Mutating a minibinder against a DUF985 protein

The target is a DUF985 domain-containing protein from Gammaproteobacteria.

Target sequence: MTDPLPPTPACSARQLLTALNLEPHTEGGYYRRTFQTDQRPMLASAGGQRYLMTSIYYLLTGDSPIGHFHLNQSDILHYFHLGDALEYCLVYPDGRLETRVMGSDVLAGQCLQLHVPGGVWKASRLLPGAAGYGLISEAVCPGFDYADMQLGCKRQLSERFPRHAKLFERLCQS

Starting binder: METAEERLDRFLEFLKKNYPDVYGSITSDDEDAQDAVIDRYLKVFNKKGAELFEEYLKRRRAQ

Co-folded model of the target and the binder:
Amino acid sequence: MTDPLPPTPACSARQLLTALNLEPHTEGGYYRRTFQTDQRPMLASAGGQRYLMTSIYYLLTGDSPIGHFHLNQSDILHYFHLGDALEYCLVYPDGRLETRVMGSDVLAGQCLQLHVPGGVWKASRLLPGAAGYGLISEAVCPGFDYADMQLGCKRQLSERFPRHAKLFERLCQS
Amino acid sequence: METAEERLDRFLEFLKKNYPDVYGSITSDDEDAQDAVIDRYLKVFNKKGAELFEEYLKRRRAQ
């Protein structure tokens, strides 16, 4: 009997969490910083010194399927690695909503790489699929610092962008 | 390792918790609702997810 289902994933979410030594992220999902530009001069910014670039692994799972809305001052490149597709919701300062799907099915229009500019509200969620997780990396320039990040509040975001109130109900942490 | 049946059960549990409208549509008797969900995933989101929806429906119809 031939199995008509998609191929079995190479590993489970639990195996990835252990192998990559990931820990819970405050905005949802799991992460670990893998790189910072220790050997380069720091950038001066209004909020202090920053590495030129930092990078993390980021994982969404069935038990933590949402990277909740947040804003960062830095530019972030996202790189899809493996697992199920991830849906990104981007709300621009003028209120425009852009929805992108990161995943391996390039011919279906999924992207392997996604740029989110500084100043754009971003959320992500795990789409249904066979693996039950989605793994990416994020490269952040200037390097990530919590002083540059702001978690979204559904009340504030809905007041500012009332057209997207239902989206904020689903994807804001608070 | 996870069996095919365990994967479908996990997939359905994930849908029920995180995408309840999709879960309701795919588990209903309404073939138009089932087809709309599958078509959306084929065209926009995740072809591999659409294949799991189709496999679920196939197994359900067989018994």

All structures and outcomes here come from a structural model and are predictions that no experiment has verified.

The first candidate was Y41L, in the binder's third helix, where the tyrosine rested against the target's P128. It was far less likely to bind than the starting design, by the model, which could not place it reliably. The smaller leucine may have left the proline poorly covered.

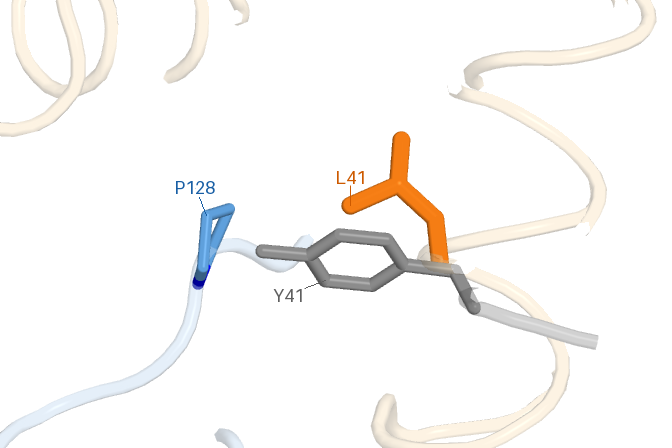
Y41L beside the target's P128, with the old side chain in gray, the new one in orange and target residues in blue. Each close-up shows one of several predicted models, with close polar atoms joined by dashes; only those that persist from model to model count as bonds in the text.

Y41I exchanged the same tyrosine, and its contact with P128, for isoleucine. This was also a far poorer predicted binder, with no dependable pose. At this stage, neither aliphatic side chain seemed able to stand in for the ring.

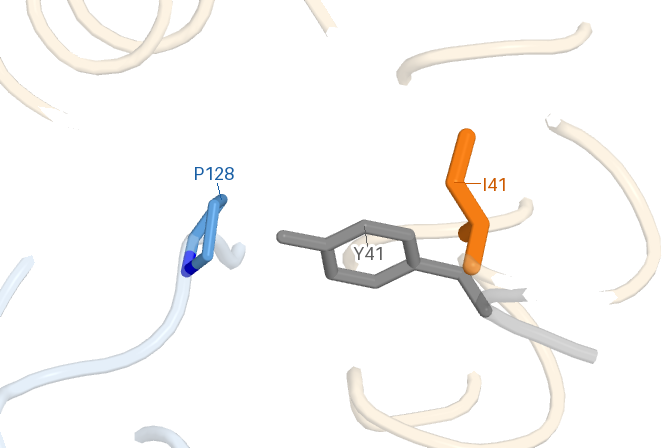
Y41I and the target's P128.

Next came E2D/R7K/F14R. The binder's E2 only grazed the target's A130. In the first helix, R7 touched A130 and hydrogen-bonded to T8 and the P6 backbone, while F14 lay against the target's G62, P65, L126 and P128. The candidate was far inferior by the score and found no settled position. A charge in that largely nonpolar pocket is a plausible cause, though the mutations were not separated.

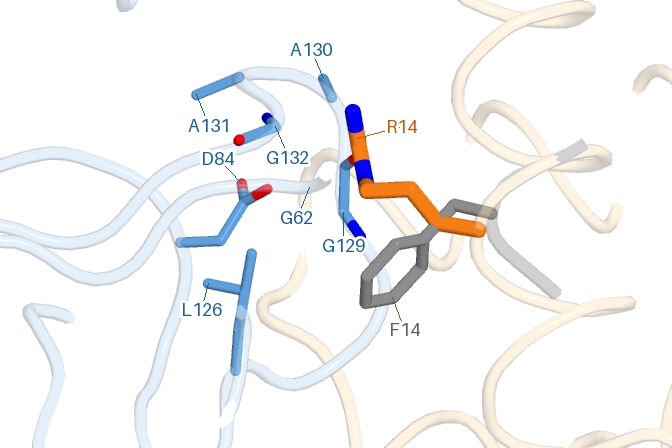
F14R overlaid on the earlier pose, near the target's G62, L126 and G129 to G132.

V44M lengthened a third-helix residue that just brushed the target's V101. Predicted binding was essentially unchanged, so the starting design remained the running best. The methionine only skimmed V101 and Q110, although the binder's Y19 picked up the target's L127.

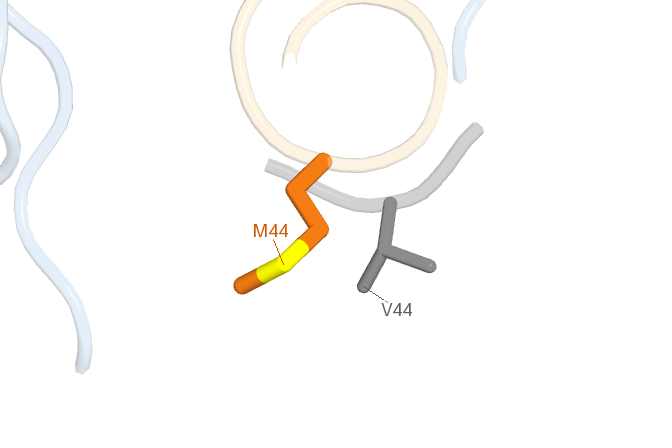
V44M, with no target residue near enough to draw.

R10K/Y41R altered the binder's R10, which hydrogen-bonded to the target backbone at A130 and A131, along with the tyrosine on P128. The model judged it far less likely to bind and gave no trustworthy complex. Lysine has fewer hydrogen-bond donors than arginine, but losing Y41 had already proved costly and might explain the result alone.

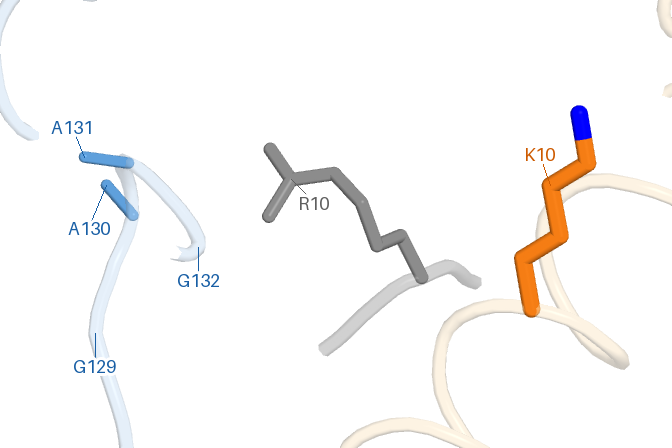
R10K overlaid on the earlier pose, beside the target's G129 to G132.

F14T changed only the binder ring that sat among G62, P65, L126 and P128. The result was a far poorer predicted binder whose placement was uncertain. Threonine is probably too small and polar to span that pocket.

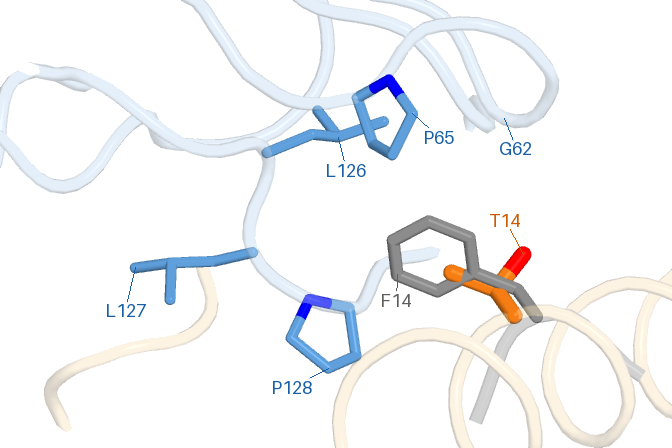
F14T overlaid on the earlier pose, with the target's G62, P65 and L126 to P128.

V44M/N46S/L52I combined the earlier methionine with mutations at N46, a loop residue in faint contact with the target's A85 and Q110, and L52, which lay on G129 and A130 from the fourth helix. It was superior by the score and became the running best. S46 nestled against the target's D105 and hydrogen-bonded to it, and I52 kept the leucine's partners. The binder's F53 gained P128, while its F11 loosened from G129. The serine's new bond is an appealing explanation, but the credit belongs to the set.

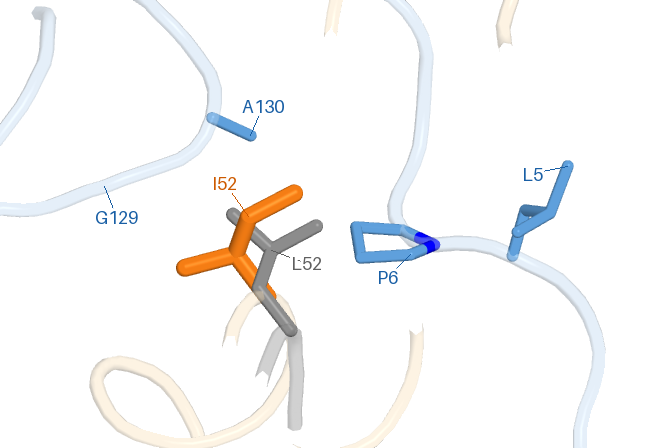
L52I with the target's L5, P6, G129 and A130.

F11I replaced a first-helix ring that now barely reached the target's P128 and G129. By the model, it was less likely to bind than the running best. I11 met G129, and the binder's R7 bonded to T8. However, R10 lost its bond to A131, I52 left A130 and F53 left P128, losses that may have outweighed the gains.

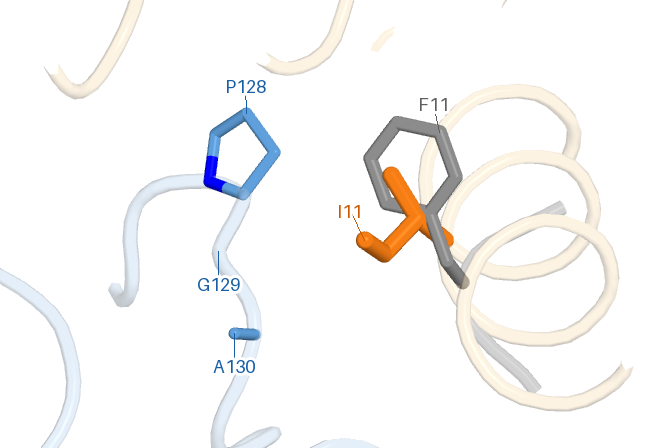
F11I beside the target's P128, G129 and A130.

F11I/F45L paired that mutation with one in the third helix, where F45 leaned on the target's L127 and made a backbone hydrogen bond to Q110. This was a better predicted binder, and both mutations were carried forward. I11 settled on A130, and L45 kept L127 without the backbone bond. The binder's L42 reached P128, S46 bonded to Q110 while easing off D105, and R7 traded contact with A130 for a bond to the P6 backbone. Since F11I alone had hurt, F45L made the difference in this pairing, perhaps by letting the helix seat differently.

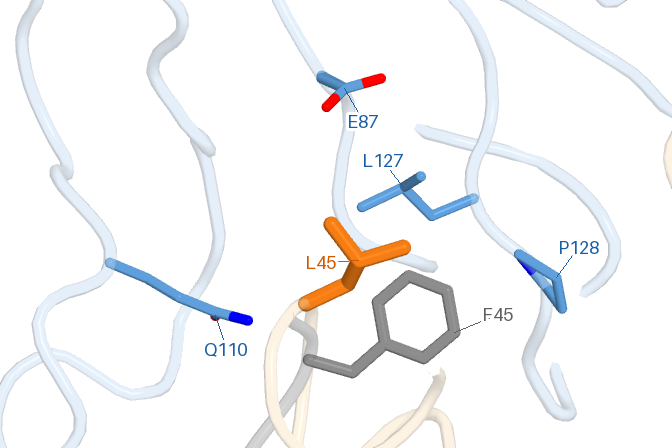
F45L with the target's E87, Q110, L127 and P128.

K58H/R59L lay in the binder's fourth helix, where K58 had no lasting target contact and R59 grazed the target's T2 and D3. The candidate proved far inferior by the score, with no reliable pose. Such faint contacts do not explain so large a drop.

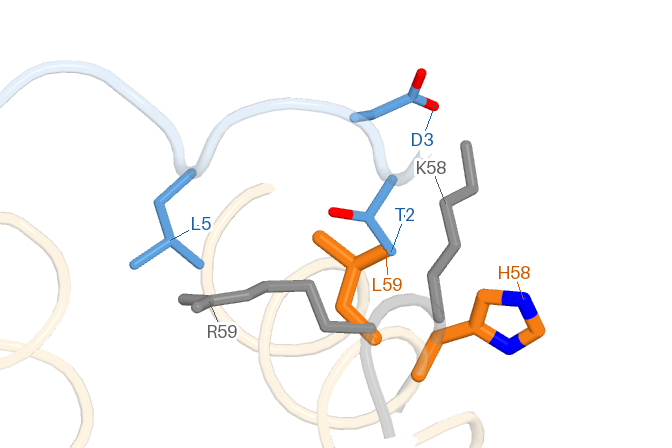
R59L and K58H overlaid on the earlier pose, near the target's T2, D3 and L5.

L8Y/A36E/L45Y changed the binder's L8, which rested on the target's L5, A36, which had no steady partner, and L45, which touched L127. It was a far poorer predicted binder. Y8 hardly reached L5, E36 found no partner and Y45 kept L127. Although R7 regained A130, the binder's I11 lost it, S46 lost its bond to Q110 and E55 left the target's P4. The bulkier rings may have disturbed the fit.

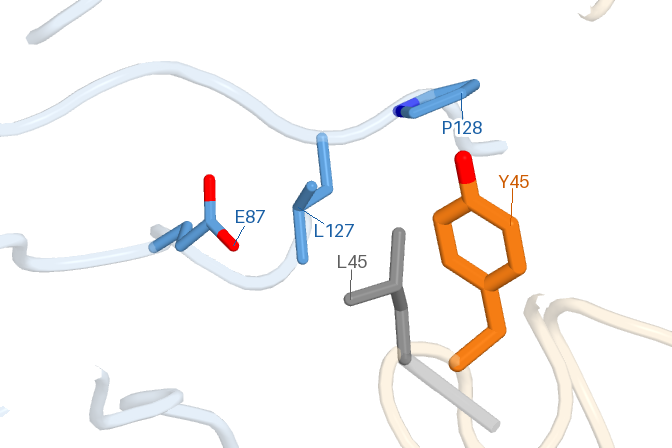
L45Y beside the target's E87, L127 and P128.

I11F/N18E/L45Y restored the ring where the binder's I11 touched A130, added an acid where N18 skimmed G62 and P65, and again put tyrosine in place of the leucine on L127. The model found it far less likely to bind and could not dock it convincingly. L45Y was common to this candidate and the previous one, which makes it a suspect without isolating it.

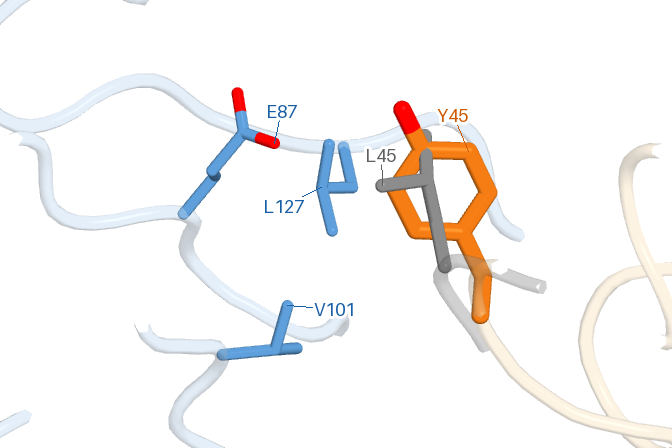
L45Y with the target's E87, V101 and L127.

L45I swapped the leucine on the target's L127 for its isomer. Even this was far inferior by the score. I45 kept L127 and recovered the backbone bond to Q110, but the binder's L42 lost P128 and S46 lost its own Q110 bond. I11 slid from A130 to G129 as R7 returned to A130. Branching next to the backbone may fit poorly here, even with the hydrophobic character preserved.

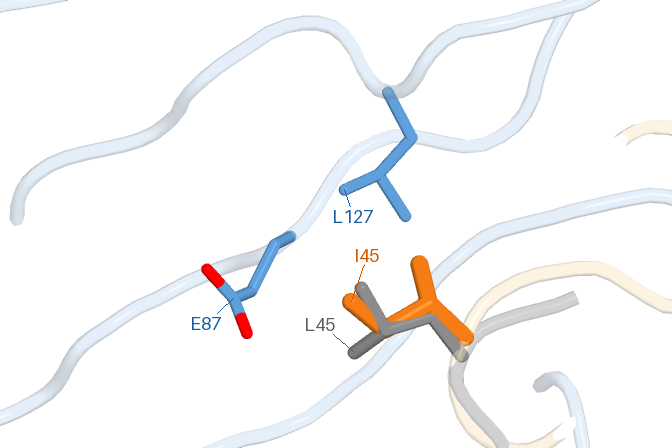
L45I beside the target's E87 and L127.

F14P/L45V changed both the binder ring in the G62/P65/L126/P128 pocket and the leucine on L127. It was a far poorer predicted binder, lacking a credible pose. Either mutation could be responsible, since proline removes the ring and tends to break helices, while valine branches as isoleucine does.

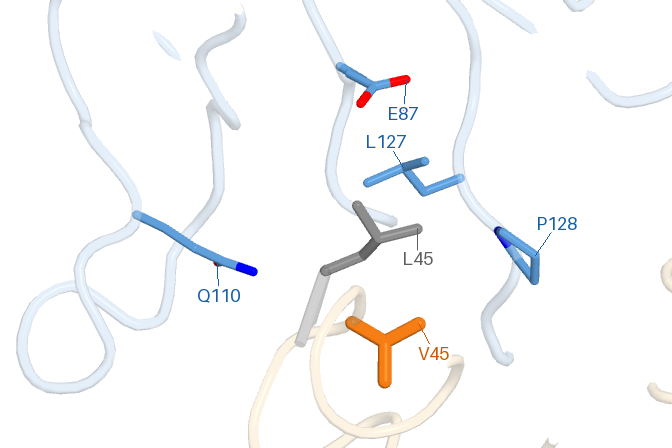
L45V overlaid on the earlier pose, with the target's E87, Q110, L127 and P128.

L8T/Y19R replaced the binder leucine on the target's L5 and the loop tyrosine that lay on R125 and P128 and hydrogen-bonded to the L126 backbone. By the model, binding was far less likely, and the pose was unresolved. Arginine could be repelled by R125, though the threonine also gave up nonpolar surface.

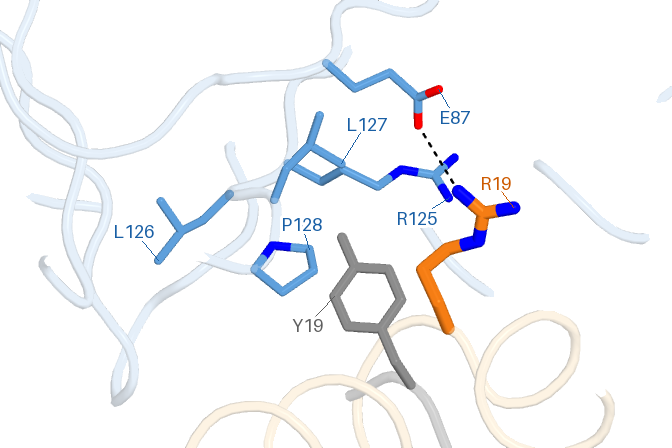
Y19R near the target's E87 and R125 to P128.

Y41L then returned, on a running best in which the tyrosine no longer rested on P128 and only brushed the target's R125. This time it gave a better predicted binder and was kept. L41 made no steady target contact, but the binder's M44 now lay against L127 and P128. I11 moved from A130 to G129, L42 left P128 and S46 lost its bond to Q110. The ring had apparently become dispensable, and removing it may have made room for the methionine. The same mutation can fare very differently once its neighbors change.

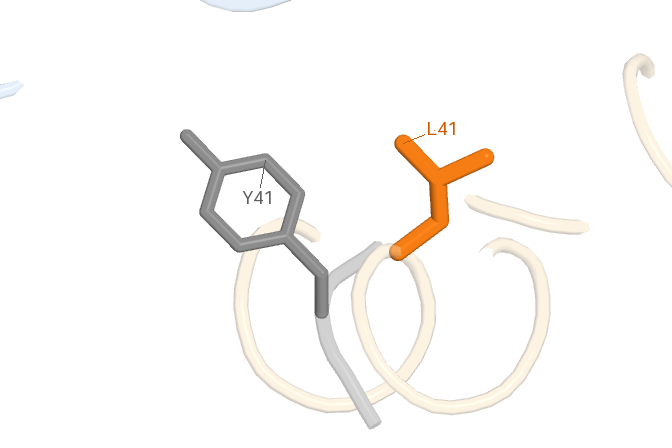
Y41L with the old binder overlaid on the new pose and no target residue near enough to draw.

I52T/K58R changed the binder's I52, by now against the target's L5 and P6, and K58, which still had no steady partner. It was far inferior by the score, and the pose shifted. T52 only grazed the target's E87 and T99, and R58 gained nothing. The binder's F53 lost P128 and G129, and E55 lost L5. A polar residue at 52 may have released the fourth helix from its nonpolar patch, though it was not tested alone.

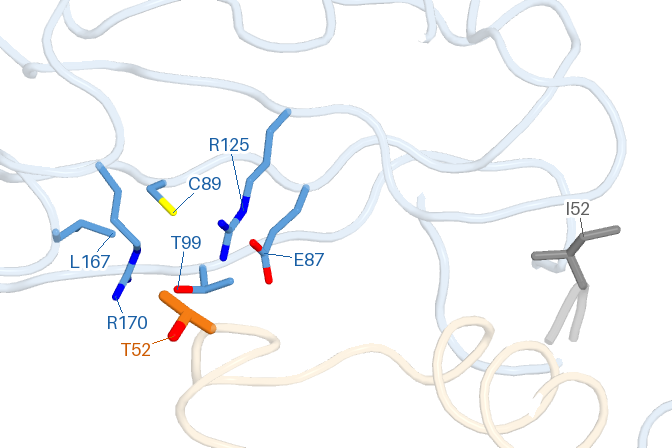
I52T with the old binder overlaid on the new pose, near target residues including E87, T99 and R125.

The best design overall carried F11I/Y41L/V44M/F45L/N46S/L52I. It was a far better predicted binder than the start, with a confidently modelled interface.

Final binder: METAEERLDRILEFLKKNYPDVYGSITSDDEDAQDAVIDRLLKMLSKKGAEIFEEYLKRRRAQ

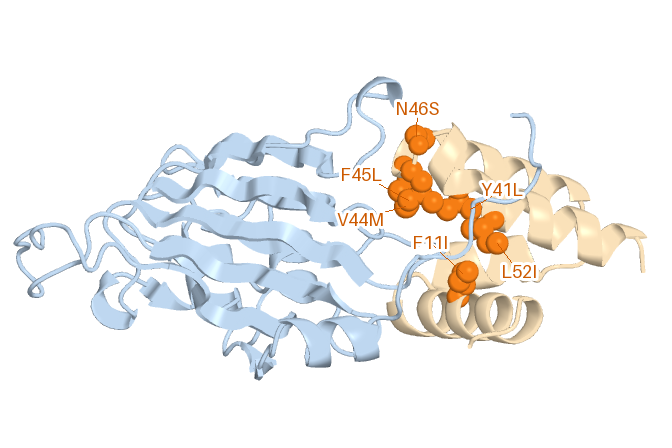
The final complex, with the target in pale blue, the binder in pale orange and the changed side chains as orange spheres.

The predictions favor a binder that surrounds the target's R125 to A130 stretch, especially P128, with nonpolar side chains. They favor an aromatic ring at binder position 14 for the G62/P65/L126/P128 pocket, and a tyrosine at 19 that covers R125, L127 and P128 while bonding to the L126 backbone. In the final model, L15, M44, L45 and F53 also closed around P128, I11 met G129, and I52 and E55 held the target's L5/P6 segment. At the edges, the favored arrangement has an arginine at 10 bonding to the A130 backbone and a serine at 46 bonding to D105.

The predictions argue against a small or polar residue at 14 and isoleucine in place of leucine at 45. On the weaker evidence of combined mutations, they also discourage valine or tyrosine at 45, arginine at 19 and threonine at 52. Positions 11 and 41 depend on context: isoleucine at 11 was favored only alongside L45, and leucine at 41 only after other residues had taken over the tyrosine's contact with P128.